The target is the phosphatase NudJ, a member of the Nudix hydrolase family.

Target sequence: MAAWTPHVTVATVVEKDGRYLFVEEHSEGFVHTVFNQPAGHVECGESLTEAAIRETLEETGHHVEIDALLGIYTYTPPMFPDRTYYRFCFLAHVTQVEIDPQLDTGIIAAVWMTPDELKESARARSPLVLKAVEDAMKGHHYPLSLIYEHPFSPSLTSHLDA

The site consists mostly of loops, bordered by short stretches of helix and strand. The binder is a helical minibinder of 77 residues.

Starting binder: MTLEELVERLIRALKSGNNKGVEAAARAIKRKAFELKGKENSALVQELFNLVSNYPYYPDSALIRFLEDIKREMKKQ

All structures and binding effects here are computed, and none has been measured. Each design makes replacements in the binder and is compared with the reference, the best design up to that point.

Q: In helix 3, the binder's N54 rests against the target's P127. What does N54->Q do?

A: Predicted affinity rises, and this design becomes the reference. Q54 keeps the proline contact and adds a hydrogen bond to the backbone of the target's A124, probably because the extra methylene lets its amide reach that far.

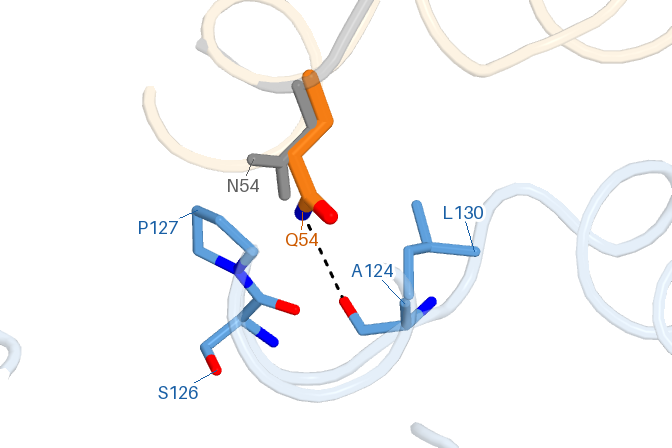
N54->Q near the target's A124 and P127, with the old side chain gray, the new one orange and target residues blue. These views use one predicted model apiece and draw its polar contacts as dashes; the text goes by what most predictions agree on, which may be fewer bonds.

Q: F34 in helix 2 touches the target's M79, and F49 in helix 3 touches P78 and M79. How do F34->Y and F49->M fare together?

A: Predicted affinity holds steady, and the reference stays. M49 keeps both contacts, while Y34 only grazes those residues. Flexible methionine seems able to cover this nonpolar patch much as a ring does.

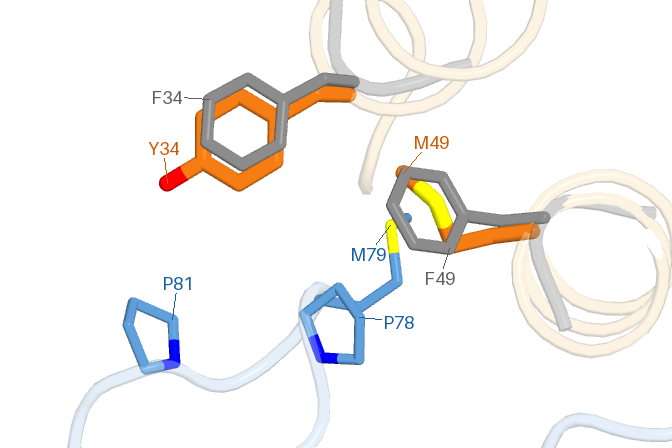
F34->Y and F49->M beside the target's P78, M79 and P81.

Q: V45 in helix 3 only brushes the target's M79. What if V45->L accompanies F34->M, whose old ring lies against that same methionine?

A: This is a better predicted binder, and both replacements carry forward. M34 contacts the target's P78 and M79, and L45 now reaches M79 properly. Fuller nonpolar coverage is the likely reason, though neither replacement can be credited alone.

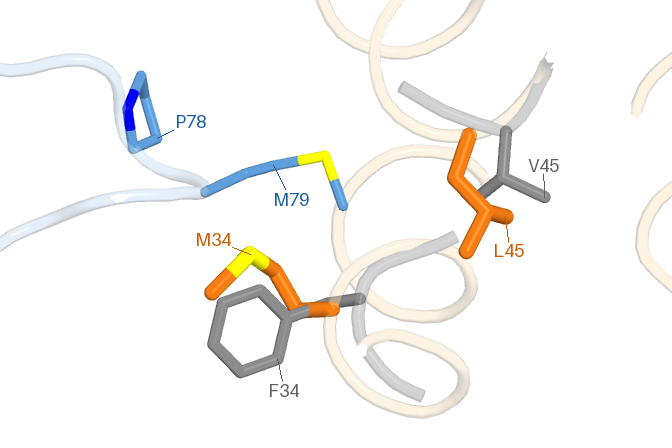
F34->M and V45->L beside the target's P78 and M79.

Q: Y57, ending helix 3, touches the target's L130. Y58, in the next loop, touches K119, A122 and L130 and hydrogen-bonds to the A124 backbone. What follows from Y57->R with Y58->R?

A: Predicted affinity falls. Neither arginine finds a lasting contact, and the binder shifts position. Charged, flexible chains are probably poor substitutes for rings lying on this largely nonpolar surface.

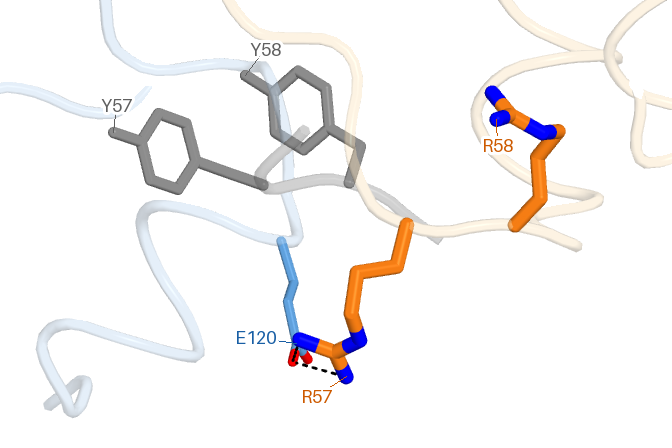
Y57->R and Y58->R with the target's E120, the reference binder overlaid on the new pose.

Q: Q46 in helix 3 lies against the target's F30 and F80, and A62 in helix 4 against E120. What about Q46->E with A62->I?

A: The pair is expected to reduce affinity. E46 forms a salt bridge with the target's R125, but I62 makes only glancing contact, and the binder's L44, E47 and N50 lose packing on the target's F30–H32 loop. A charge among phenylalanines or extra bulk at 62 may outweigh the bridge.

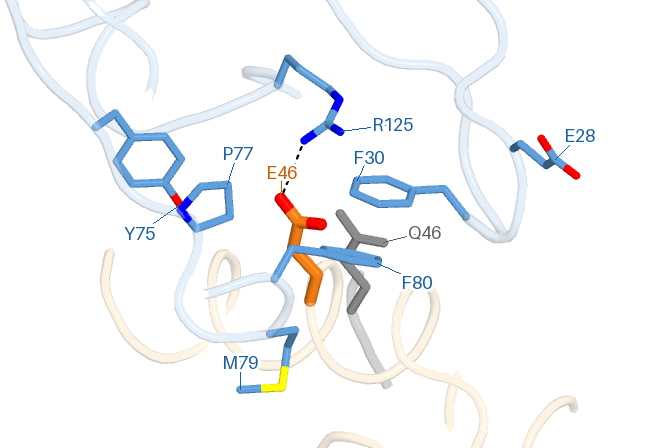
Q46->E among the target's F30, M79, F80 and R125.

Q: E47 in helix 3 lies along the target's F30–H32, hydrogen-bonding to the V31 and H32 backbone and to the histidine itself. Q54 contacts A124 and P127. How do E47->L and Q54->F fare?

A: Predicted affinity falls sharply, and no reliable pose emerges. Neither new side chain can form those hydrogen bonds, which plausibly leaves the binder unanchored.

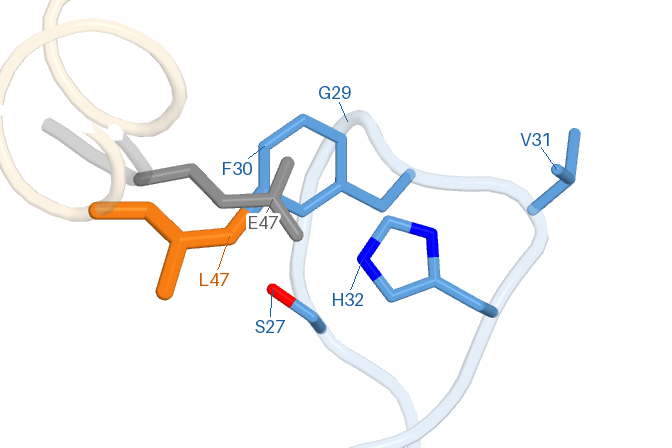
E47->L by the target's F30, V31 and H32.

Q: F66 in helix 4 sits against the target's H32, A122 and R123. What is the effect of F66->W?

A: The design is a poorer predicted binder. W66 gains a hydrogen bond to the target's S121 backbone but loses A122, and the binder's N50 loses its bond to the R125 backbone. The larger ring may push neighbouring contacts out of place.

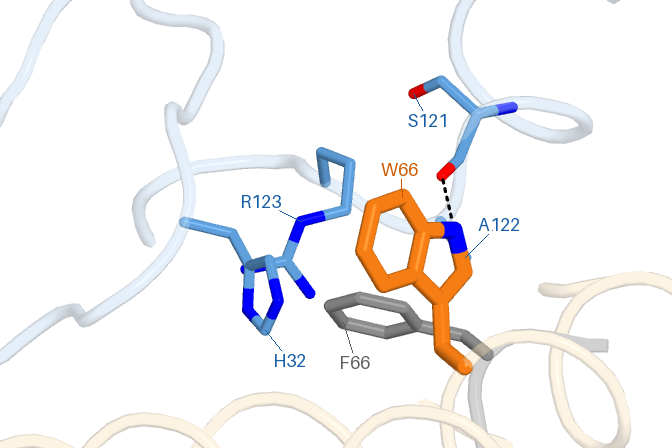
F66->W near the target's H32, S121, A122 and R123.

Q: Y58 spans the target's K119, A122 and L130 and bonds to the A124 backbone. What does Y58->N do by itself?

A: Predicted affinity decreases. N58 merely skims the target's E120, and the binder moves, as it did in the arginine design. Tyrosine's combination of a broad ring and a hydrogen-bonding group appears to hold this end in place.

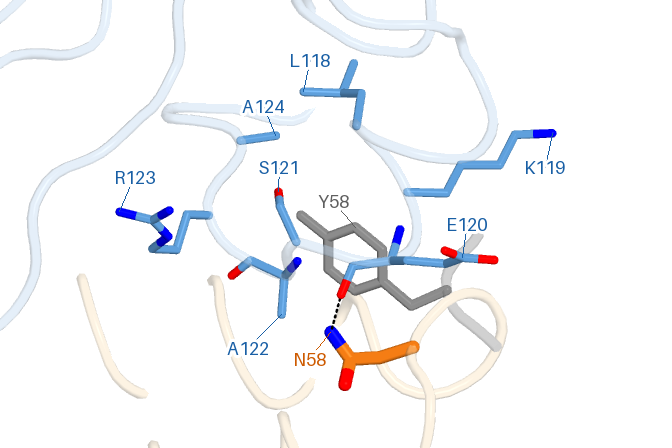
Y58->N beside the target's K119, E120, A122 and A124.

Q: In helix 4, F66 contacts the target's H32, A122 and R123, while D69 is just within reach of H32. What comes of F66->Q with D69->A?

A: Predicted affinity increases, giving a new reference. Q66 retains A122 and R123 but leaves H32, and A69 remains marginal. The contacts do not explain the gain. A slimmer residue at 66 would fit the tryptophan result, but removing the charge at 69 could also matter.

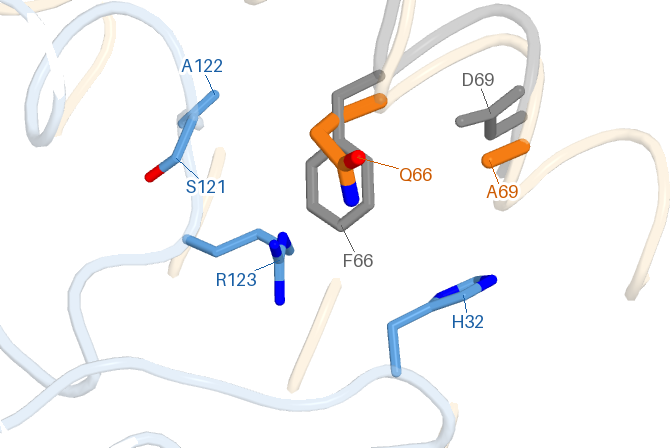
F66->Q and D69->A near the target's H32, A122 and R123.

Q: A43 in helix 3 meets the target's G29. How does A43->T fare?

A: Predicted affinity is essentially unchanged, so alanine stays. T43 touches the target's G29–V31 only lightly, suggesting that there is room for its branch but little to gain.

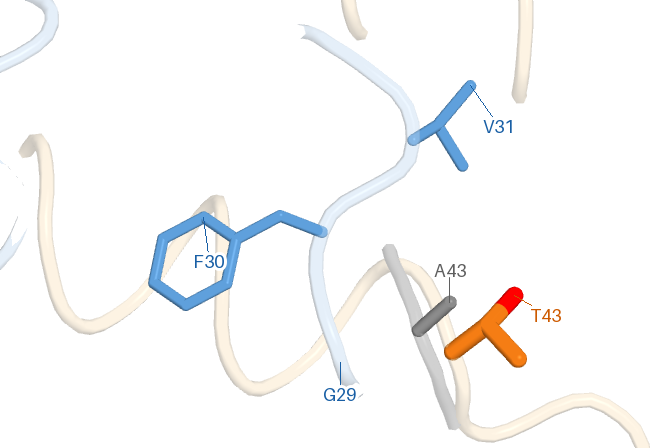
A43->T beside the target's G29, F30 and V31.

Q: A26 in helix 2 has no regular target contact. In helix 3, S42 grazes the target's G29, and Q46 contacts G29, F30 and F80. What do A26->V, S42->I and Q46->N do together?

A: They are expected to enhance affinity, and all enter the reference. I42 settles against the target's M79 and F80, N46 hydrogen-bonds to the G29 backbone, and V26 stays off the interface. The new packing and bond may outweigh what the binder's M34 and K37 lose at M79, though individual shares are unknown.

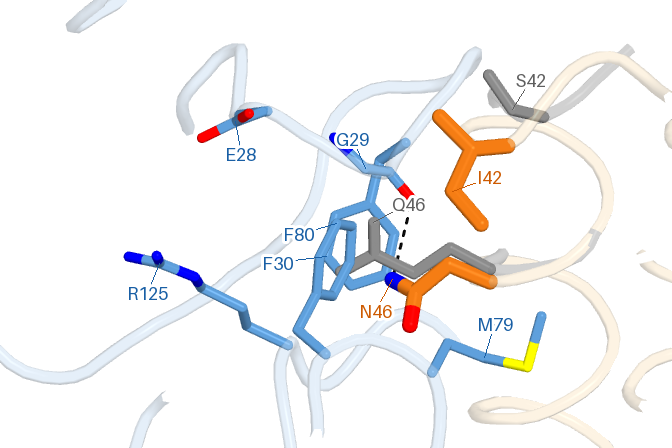
S42->I and Q46->N among the target's G29, F30, M79 and F80.

Q: M34 now brushes the target's P78 and M79. The loop residues K37 and P59 touch M79 and K119–E120, respectively. What happens with M34->W, K37->W and P59->E?

A: The result is a far poorer predicted binder, with no dependable pose. The tryptophans might crowd the M79 loop, while E59 removes proline's rigidity and could repel the target's E120.

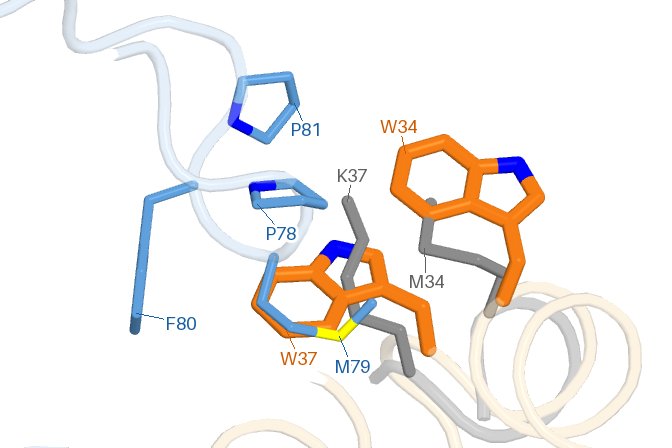
M34->W and K37->W near the target's P78, M79, F80 and P81.

Q: L44 in helix 3 covers the target's V31, and E47 hydrogen-bonds to V31 and H32. What about L44->Q with E47->K?

A: Predicted affinity decreases steeply, and the binder cannot be placed with confidence. Lysine cannot accept hydrogen bonds as glutamate does, and glutamine is a less natural partner for valine. The earlier leucine design also removed E47, which points to that position without isolating it.

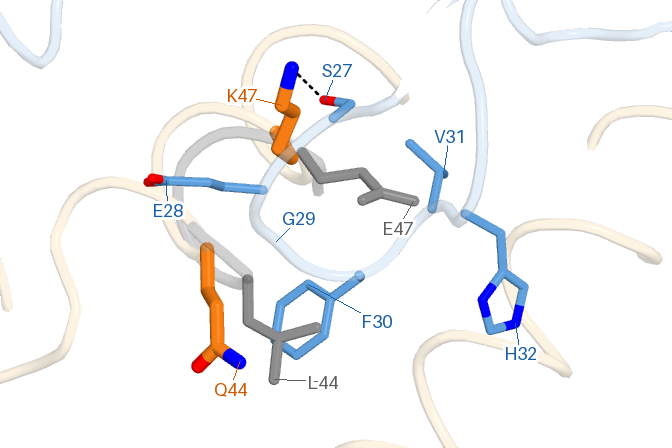
L44->Q and E47->K along the target's G29, F30, V31 and H32.

Q: E4 in helix 1 is off the interface, L44 touches the target's V31, and F49 touches P78 and M79. How do E4->L, L44->I and F49->W fare?

A: Predicted affinity stays about level, and the reference stands. W49 keeps both contacts, I44 loosens on V31, and L4 touches nothing steadily. The binder's M34 gains M79 as L45 loses it, so the shifts may cancel.

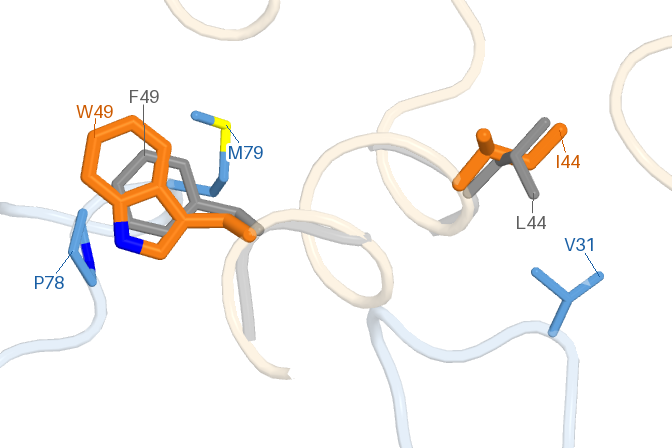
L44->I and F49->W with the target's V31, P78 and M79.

Q: What if L44->I and F49->W, facing the target's V31 and P78–M79, are made with E4 left alone?

A: Again there is no clear change in predicted affinity, and neither is kept. The contacts match the previous design, so E4->L apparently contributed little.

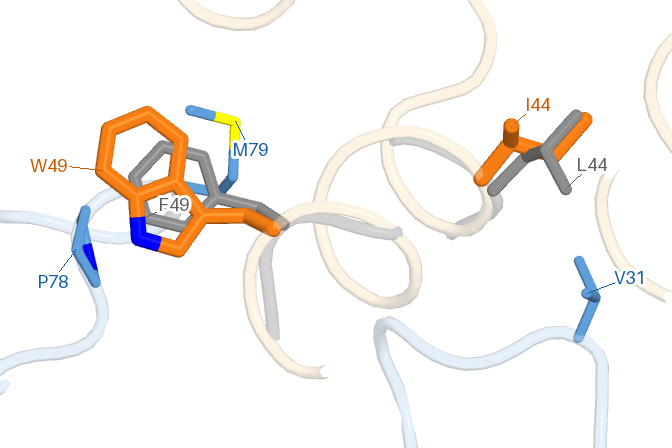
L44->I and F49->W beside the target's V31, P78 and M79.

Q: Y57 rests on the target's L130, while M74 in helix 4 makes no lasting target contact. What do Y57->E and M74->I bring?

A: Predicted affinity falls a long way. E57 still touches L130 but places a negative charge near the target's E134, and the binder's N46 loses its bond to G29. Repulsion and the missing ring are likely causes, although I74 could disturb the binder's own fold.

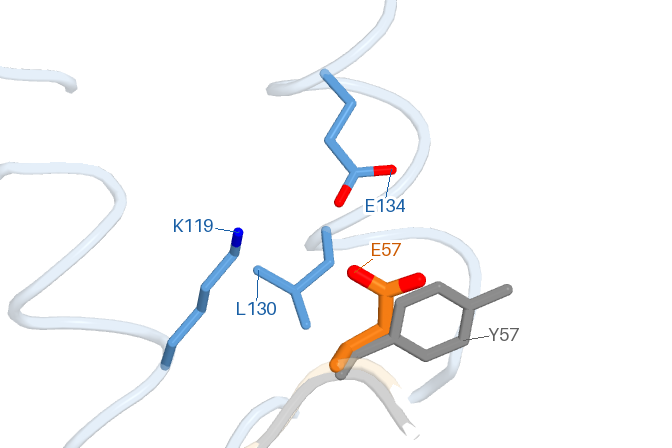
Y57->E near the target's K119, L130 and E134.

The best design overall carries A26->V, F34->M, S42->I, V45->L, Q46->N, N54->Q, F66->Q and D69->A. It is a far better predicted binder than the start, with a confidently modelled interface.

Final binder: MTLEELVERLIRALKSGNNKGVEAAVRAIKRKAMELKGKENIALLNELFNLVSQYPYYPDSALIRQLEAIKREMKKQ

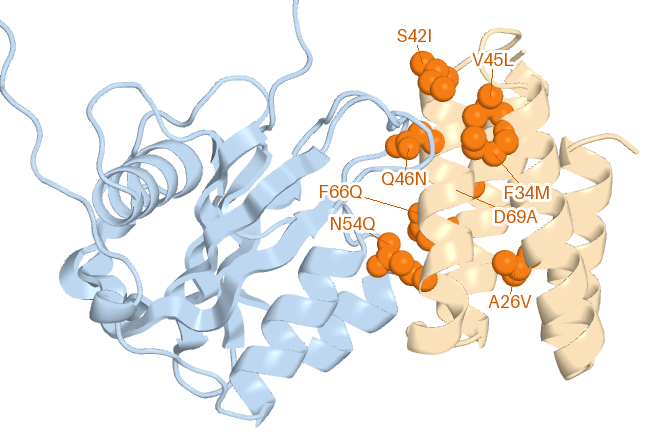
The final complex, with the target pale blue, the binder pale orange and side chains that differ from the start as orange spheres.

The predictions favor a binder that pairs backbone hydrogen bonds with nonpolar cover. Glutamate at 47 engages the target's V31–H32, and amides at 46, 50 and 54 reach the backbone of G29, A124 and R125. Around the target's P78–F80, they favor aliphatic residues at 42 and 45 and a sizeable nonpolar one at 49. Tyrosines at 57 and 58 cover the target's L130, with the clearest evidence for 58, while the binder's R65 pairs with E120. Glutamine at 66 with alanine at 69 suits the stretch by the target's H32 and R123.

The predictions argue against replacing E47 or Y58, putting charge at 57, especially an acid near the target's E134, and placing tryptophan at 66. Added bulk at 34, 37 and 62, and an acid at 46 or 59, also warrant caution, though these appear only in combinations.